# An antibody Fv against the DnaJ J domain

The starting design is an antibody Fv whose three heavy-chain CDR loops, joined by CDR-L3, lie across the helices and an adjoining loop of its target, the J domain of chaperone protein DnaJ 1 from Aquifex aeolicus.

Target: DYYEILGVNRDATKEEIKKAYRKLVRIYHPDINPDPSAQEKFKEINEAYHVLIDDERRSEYDAIL

Starting design: VH: QVELVQSGAEVKKPGESLKISCKGSGYTFTLYWIGWVRQAPGKGLEWMGEINPFIDGSEYSPSFQGQVTISADKSISTAYLQWSSLKASDTAMYYCARLTKSTTAMLYWGQGTLVTVSS VL: DIALTQPASVSGSPGQSITISCTGTSSDPDFLDRLSWYQQHPGKAPKLMIYEVSKRPSGVSNRFSGSKSGNTASLTISGLQAEDEADYYCSSYDDHAWRFVFGGGTKLTVL

The predicted pose of the binder on its target:
């Protein structure tokens, strides 16, 4: 799930989500890590962040867990 | 060669709207964040905010939250800074800058857009 | 309270080494690990000289070096040249407030 993708708890604050995301970008950025599997991880990280950083999208995501 | 080209200087009156642009080339636009920095005449640099074009996600300094809108159009590799109602205090040089891949610094800078707001 | 504090001015003679300090205040214990330095000549856009404390971007002279100790980062310019006369800003990203902060700037005069 998106929380596992970012390596944060389900009760993570926005601060914790932002911090985790920025660290993961450094690891999986295509110009840092050219491995095709890292490129897929980079897309997953961005999707997870996009959903979890917005209160409405996060609430909707949590409802279907 | 990475290049950021900003729209030209603007002379505006208080209350007018304005949208200035920053076109990136020489790199994959969606993979790098764009920051916006203000410099009032004779003053230092102020970080206004940034955008991650991959997710169209923007962040703002508290000083500028609600005062401007940062956006991007990834189909033309362009970031924007927008005011709905300019004030004389918005007179400044505005720079866009592309962040490092680690998102820790602003590596490539646009040439700046001078915005002058006067009656 | 997040701040980066720089001296207003420093000066040096051609050929000397000078150091510009940048002292940080933040609840983020790693705040200065992401510190960068920018050079700005009059009428020009800033140029990144140092990032992540001590890394130089491609094309930046090795006369420019960065370090930190405690809550203070330092930019050192060796072999000072006339063209080094500019404004210098430190900046860093705060992971607790999720924003960049700039120092107030330091005017370097080469005498």
């Amino acid at each position: 799930d998106y929380y596992e993708i970012l390596g944060v708890n389900r009760d993570a604050t926005k601060e914790e989500i932002k911090k985790a995301y920025r660290k993961l970008v450094r690891i999986y950025h295509p110009d840092i890590n050219p491995d095709p599997s890292a490129q897929e991880k980079f897309k997953e990280i961005n999707e997870a962040y996009h959903v979890l950083i917005d209160d409405e999208r996060r609430s909707e995501y949590d409802a279907i867990l | 060669q990475v290049e950021l080209v900003q729209s030209g200087a603007e002379v505006k009156k208080p209350g007018e709207s304005l949208k200035i642009s920053c076109k990136g080339s020489g790199y994959t636009f969606t993979l790098y964040w764009i920051g916006w920095v203000r410099q009032a005449p004779g003053k230092g640099l102020e970080w206004m905010g940034e955008i991650n074009p991959f997710i169209d996600g923007s962040e703002y300094s508290p000083s500028f939250q609600g005062q401007v809108t940062i956006s991007a159009d990834k189909s033309i590799s362009t970031a924007y800074l927008q005011w709905s109602s300019l004030k004389a205090s918005d007179t400044a040089m505005y720079y866009c800058a592309r962040l490092t891949k680690s998102t820790t610094a602003m590596l490539y800078w646009g040439q700046g857009t001078l915005v002058t707001v006067s009656s | 309270d997040i701040a980066l504090t720089q001296p207003a001015s420093v000066s040096g003679s051609p050929g000397q080494s000078i150091t510009i300090s940048c002292t940080g205040t933040s609840s983020d214990p790693d705040f200065l690990d992401r510190l960068s330095w920018y050079q700005q000549h009059p009428g020009k856009a800033p140029k990144l000289m140092i990032y992540e404390v001590s890394k130089r971007p491609s094309g930046v002279s090795n006369r420019f070096s960065g370090s930190k100790s405690g809550n203070t980062a330092s930019l050192t310019i060796s072999g000072l040249q006339a063209e080094d006369e500019a404004d210098y800003y430190c900046s860093s990203y705060d992971d607790h407030a999720w924003r960049f902060v700039f120092g107030g700037g330091t005017k370097l005069t080469v005498l």

Numbering runs sequentially along each chain, and binder residues are labelled heavy or light. Heavy W33, E50 and T103 and light Y93 surround target R22. CDR-H2 reaches target K18, Y21 and the helix bearing N46 and Y49, while CDR-H1 and CDR-H3 meet the target loop around H29.

All structures and effects on binding here are computed predictions, plausible but unmeasured. Each variant is made from, and compared with, the parent sequence, meaning the best design so far.

## CDR-H3 and its neighbors

Changing K to A at position 101 of the heavy chain is predicted to strengthen binding greatly. The lysine lies against target H29, D31 and I32 and hydrogen bonds to the D31 backbone. Alanine keeps only the H29 and I32 contacts, which suggests that a methyl group supplies the useful packing without the cost of confining a long, charged side chain. The edit is carried forward.

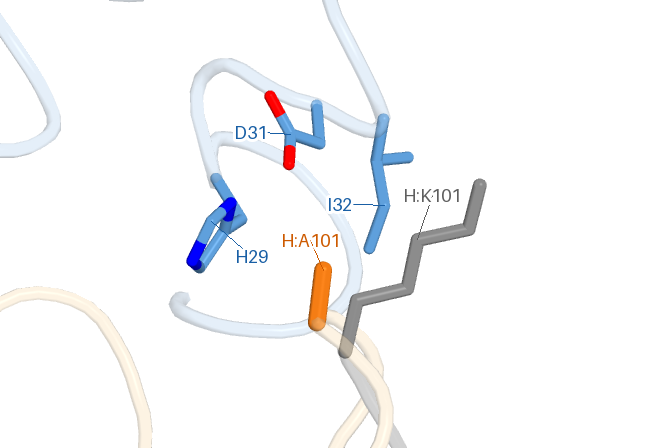
Heavy K to A at position 101, with the old side chain in gray, the new one in orange and target H29, D31 and I32 in blue. Each close-up shows one of several predicted models, with close polar atoms joined by dashes; the text follows the consensus of the predictions, so the two can differ.

Next door, S to V at heavy position 102 gives a much poorer predicted binder. Serine only grazes target R26 and I32. Valine meets target V25, but the pose shifts: heavy A101 leaves target I32, heavy T103 loses its hydrogen bonds to target R22, and light R34 comes near that like-charged arginine. The branched side chain probably does not fit the original arrangement.

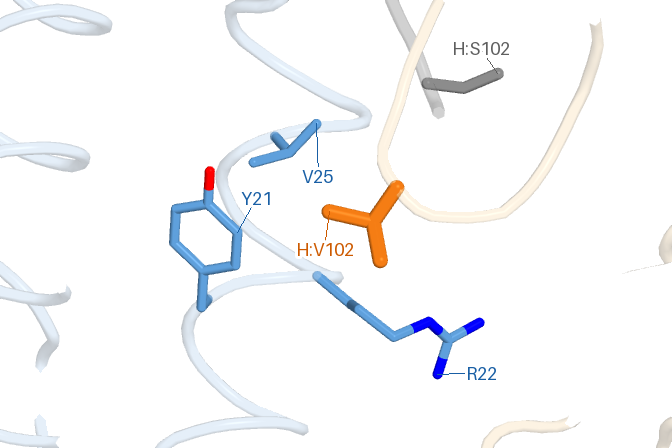
Heavy S to V at position 102 near target Y21, R22 and V25, with the old binder laid onto the new pose.

A variant combining L to R at heavy position 31, in CDR-H1, with T to S at heavy position 103 underperforms in silico. Both positions keep their backbone hydrogen bonds, to target H29 and R22 respectively. However, R22 loses its hydrogen bonds with the threonine side chain and with light Y93. That may be the cost, though the two edits cannot be separated.

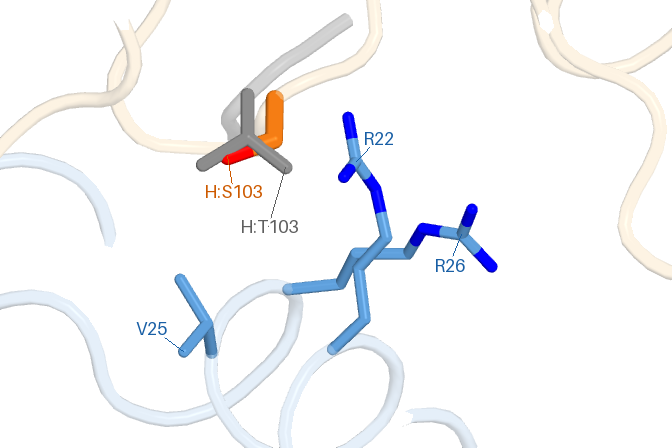
Heavy T to S at position 103, with target R22, V25 and R26.

In CDR-L3, F to P at light position 100 is disfavored by the calculation. Phenylalanine hardly reaches target R22, and proline makes no lasting contact, yet heavy T103 again loses its bonds to R22. The ring may support the neighboring loops, or proline may distort the backbone.

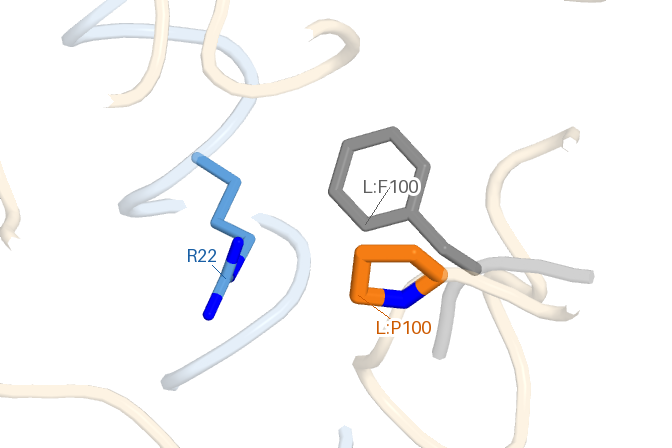
Light F to P at position 100, with target R22.

## The CDR-H2 and CDR-H1 surface

Together, F to I at heavy position 54 and I to V at heavy position 55 make a better predicted binder. As before, the first position rests against target N46 and the second against target Y49 and H50. Smaller hydrophobic residues seem sufficient, but the unchanged contacts do not explain the gain or assign it to either edit. Both enter the parent sequence.

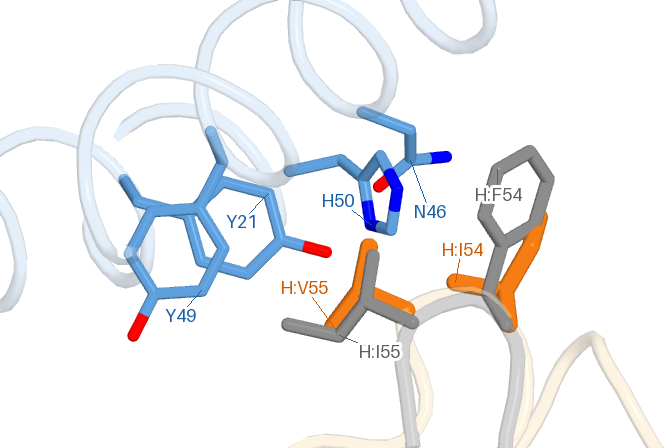
Heavy F to I at position 54 and I to V at position 55, with target Y21, N46, Y49 and H50.

Y to D at heavy position 32 is predicted to weaken binding sharply. Tyrosine leans on target H29 and hydrogen bonds to target D31. Aspartate bonds to H29 instead, but puts its negative charge beside D31. Repulsion and the missing ring probably outweigh a new salt bridge from heavy R98 to that same target aspartate.

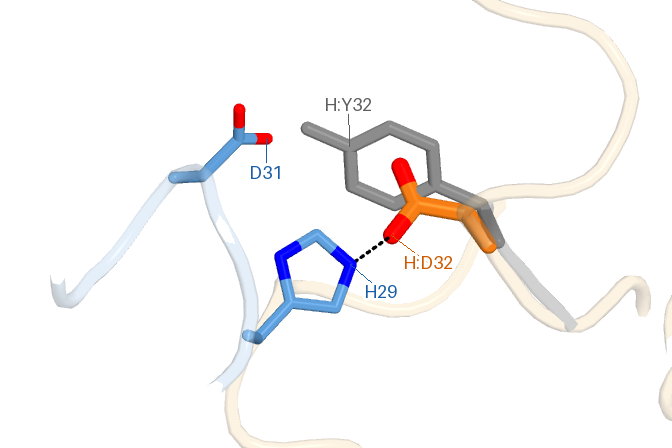
Heavy Y to D at position 32, with target H29 and D31.

The calculation strongly disfavors E to V at heavy position 59. Glutamate runs alongside target K18 and forms a salt bridge with it, whereas valine has no stable contact. Light W98 picks up target K19, apparently a poor exchange for the charge pair.

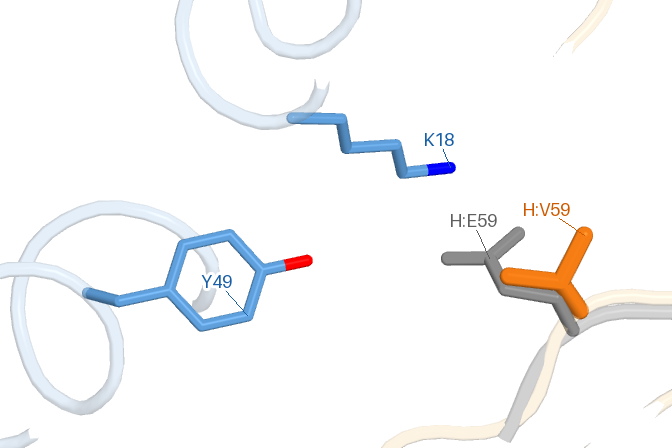
Heavy E to V at position 59, with target K18 and Y49.

With E to T at heavy position 50 and N to S at heavy position 52, the variant underperforms by a wide margin in silico. The shorter side chains give up, respectively, the salt bridge to target R22 and the hydrogen bond to target Y21. Heavy E59 switches from target K18 to R22, and heavy W33 loses target Y21. These contacts seem to work as a network, although each edit's share is unknown.

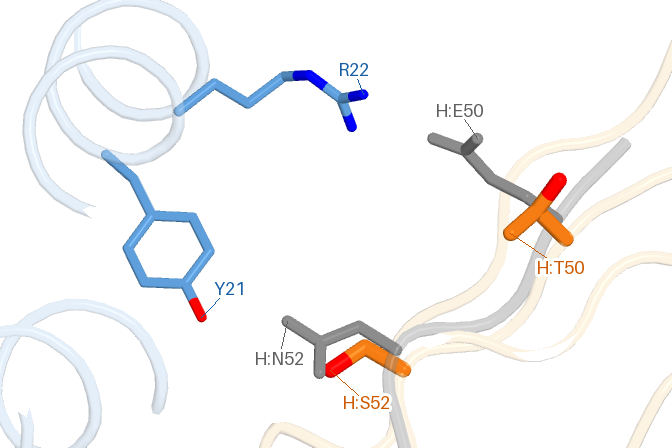
Heavy E to T at position 50 and N to S at position 52, with target Y21 and R22.

G to V at heavy position 57 outperforms the parent sequence in silico. Glycine makes no persistent contact, while valine reaches target Y49. Adding nonpolar surface against an aromatic ring is a likely source of the gain, and the edit is kept.

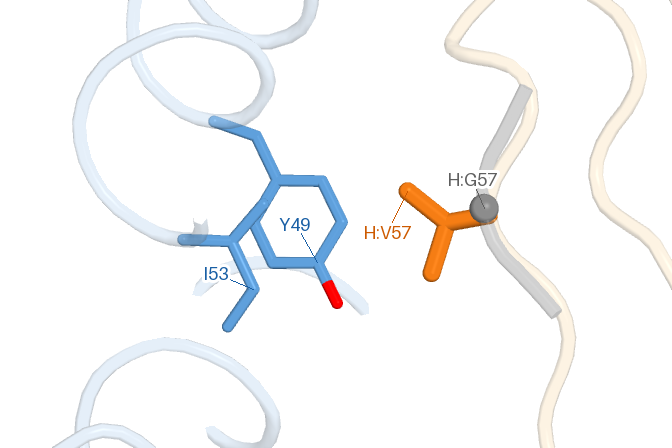
Heavy G to V at position 57, with target Y49 and I53.

## Along the basic helix, target K18 to R26

Pairing T to Q at heavy position 103 with R to S at light position 34, in CDR-L1, leaves predicted binding about the same. Glutamine loses threonine's hydrogen bonds to target R22 and only skims the helix. Serine removes a positive charge near target R26, but the salt bridge from light D95 to R26 also disappears. With heavy L31 gaining target P30 and F42, the effects may cancel. Neither edit is kept.

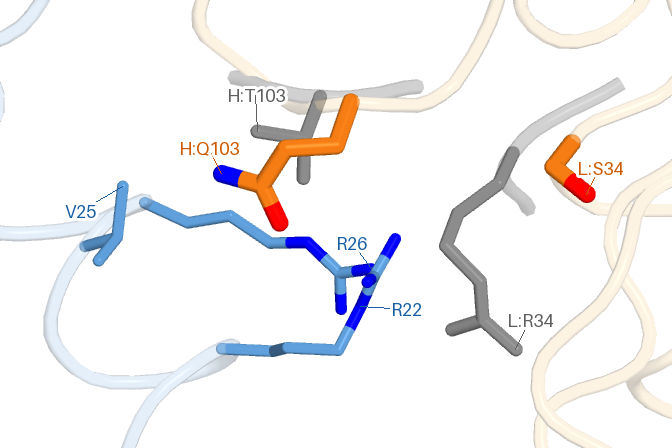
Heavy T to Q at position 103 and light R to S at position 34, with target R22, V25 and R26.

W to A at heavy position 33 yields a poorer predicted binder. The broad indole ring covers target Y21 and R22, and alanine reaches neither. New links from heavy V55 to target H50 and from light D95 to target R22 apparently cannot replace that packing.

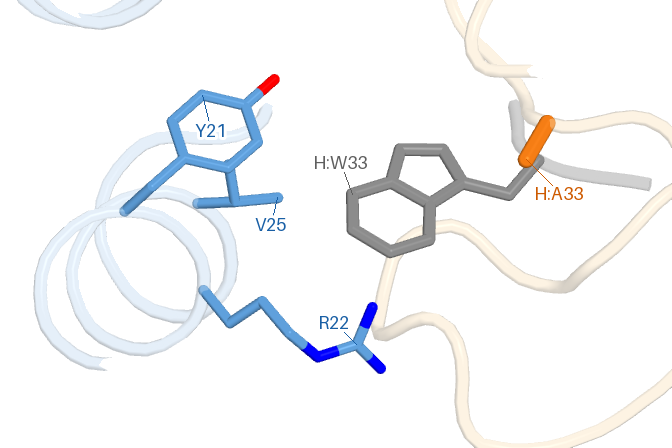
Heavy W to A at position 33, with target Y21, R22 and V25.

Y to Q at heavy position 32 plus D to W at light position 95 is predicted to weaken binding. Glutamine preserves the hydrogen bond to target D31 but lacks the ring that meets target H29. Tryptophan spreads over target K19, R22 and K23 at the price of the salt bridge to R26. Either loss could be responsible.

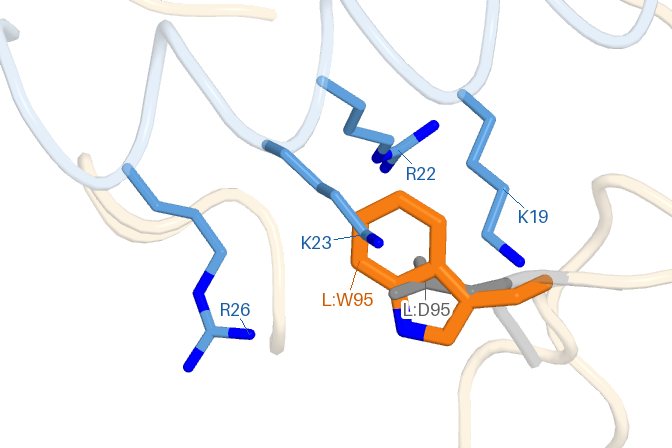
Light D to W at position 95, with target K19, R22, K23 and R26.

T to G at heavy position 103 plus W to G at light position 98 is favored by the calculation. Heavy G103 retains the backbone hydrogen bond to target R22 while losing the side-chain one. Light G98 gives up tryptophan's contact with target E15 and scarcely reaches K18. Meanwhile, heavy W33 gains target V25, and light D95 and H96 settle against target K19. Removing bulk may let these neighbors sit closer, but neither edit can be credited alone. Both are carried forward.

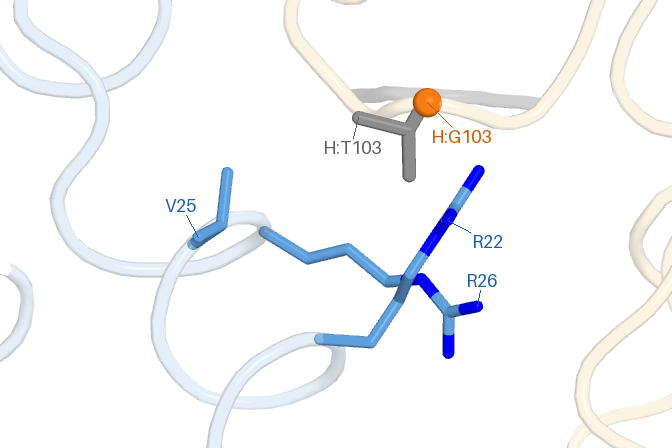
Heavy T to G at position 103, with target R22, V25 and R26.

R to W at light position 34 performs on a par with the parent sequence in silico. Tryptophan turns a like-charge approach to target R26 into packing, and heavy S102 gains a backbone hydrogen bond to R26. Light H96 loses its hold on target K19, however, perhaps offsetting the benefit. The arginine stays.

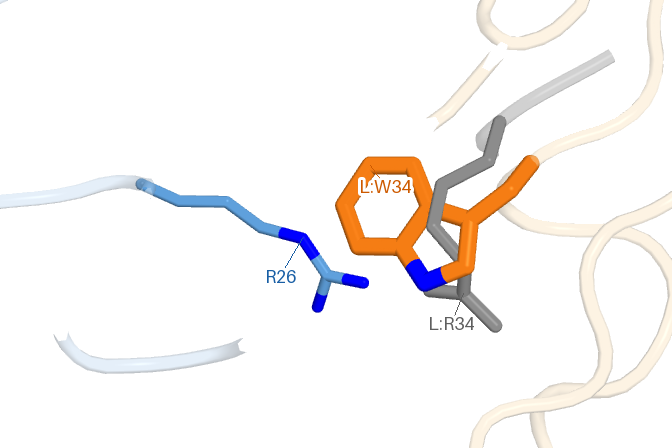
Light R to W at position 34, with target R26.

A variant with W to I at heavy position 33 and D to Q at light position 95 is a poorer predicted binder. Isoleucine merely brushes target R22, where tryptophan spans Y21, R22 and V25. Glutamine stays against target K19 but cannot form the salt bridge to R26, and light H96 lets go of K19. The result agrees with the alanine variant at heavy position 33, though both edits may contribute.

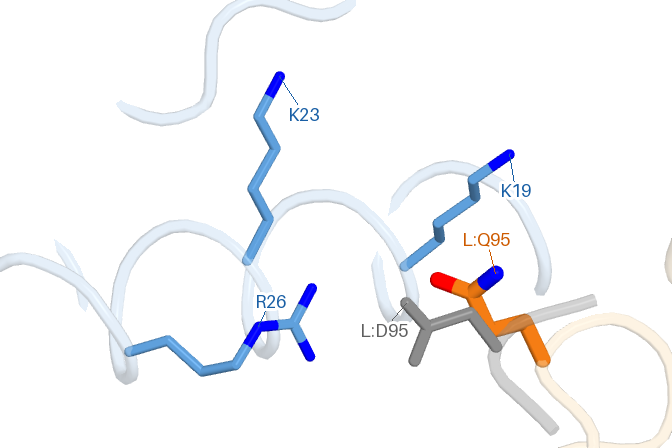
Light D to Q at position 95, with target K19, K23 and R26.

## The whole interface

The best design overall carries heavy I54, V55, V57, A101 and G103 and light G98. It is a far better predicted binder than the starting design, and its interface is modelled with confidence.

Final design: VH: QVELVQSGAEVKKPGESLKISCKGSGYTFTLYWIGWVRQAPGKGLEWMGEINPIVDVSEYSPSFQGQVTISADKSISTAYLQWSSLKASDTAMYYCARLTASGTAMLYWGQGTLVTVSS VL: DIALTQPASVSGSPGQSITISCTGTSSDPDFLDRLSWYQQHPGKAPKLMIYEVSKRPSGVSNRFSGSKSGNTASLTISGLQAEDEADYYCSSYDDHAGRFVFGGGTKLTVL

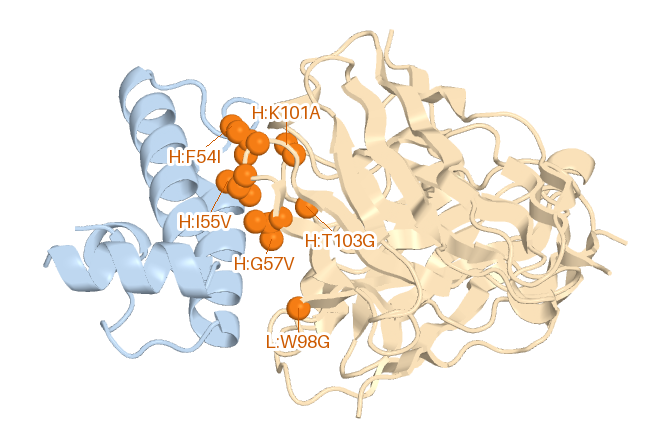
The final complex, with the target in pale blue, the binder in pale orange and side chains that differ from the start as orange spheres.

The predictions favor acidic residues facing the target's basic helix: heavy E59 for K18, heavy E50 for R22 and light D95 for R26, with only the first tested alone. They also favor aromatic rings at heavy W33, across target Y21, R22 and V25, and at heavy Y32, beside target H29 and D31. Heavy N52 and light Y93 and H96 add hydrogen bonds to target Y21, R22 and K19, respectively.

Around this core, the calculation prefers modest side chains: aliphatic ones at heavy 54, 55 and 57 against target N46, Y49 and H50, alanine at heavy 101, serine at heavy 102 and, as a pair, glycines at heavy 103 and light 98. It argues against a negative charge beside target D31, valine at heavy 102, proline at light 100, and giving up the central rings or salt bridges.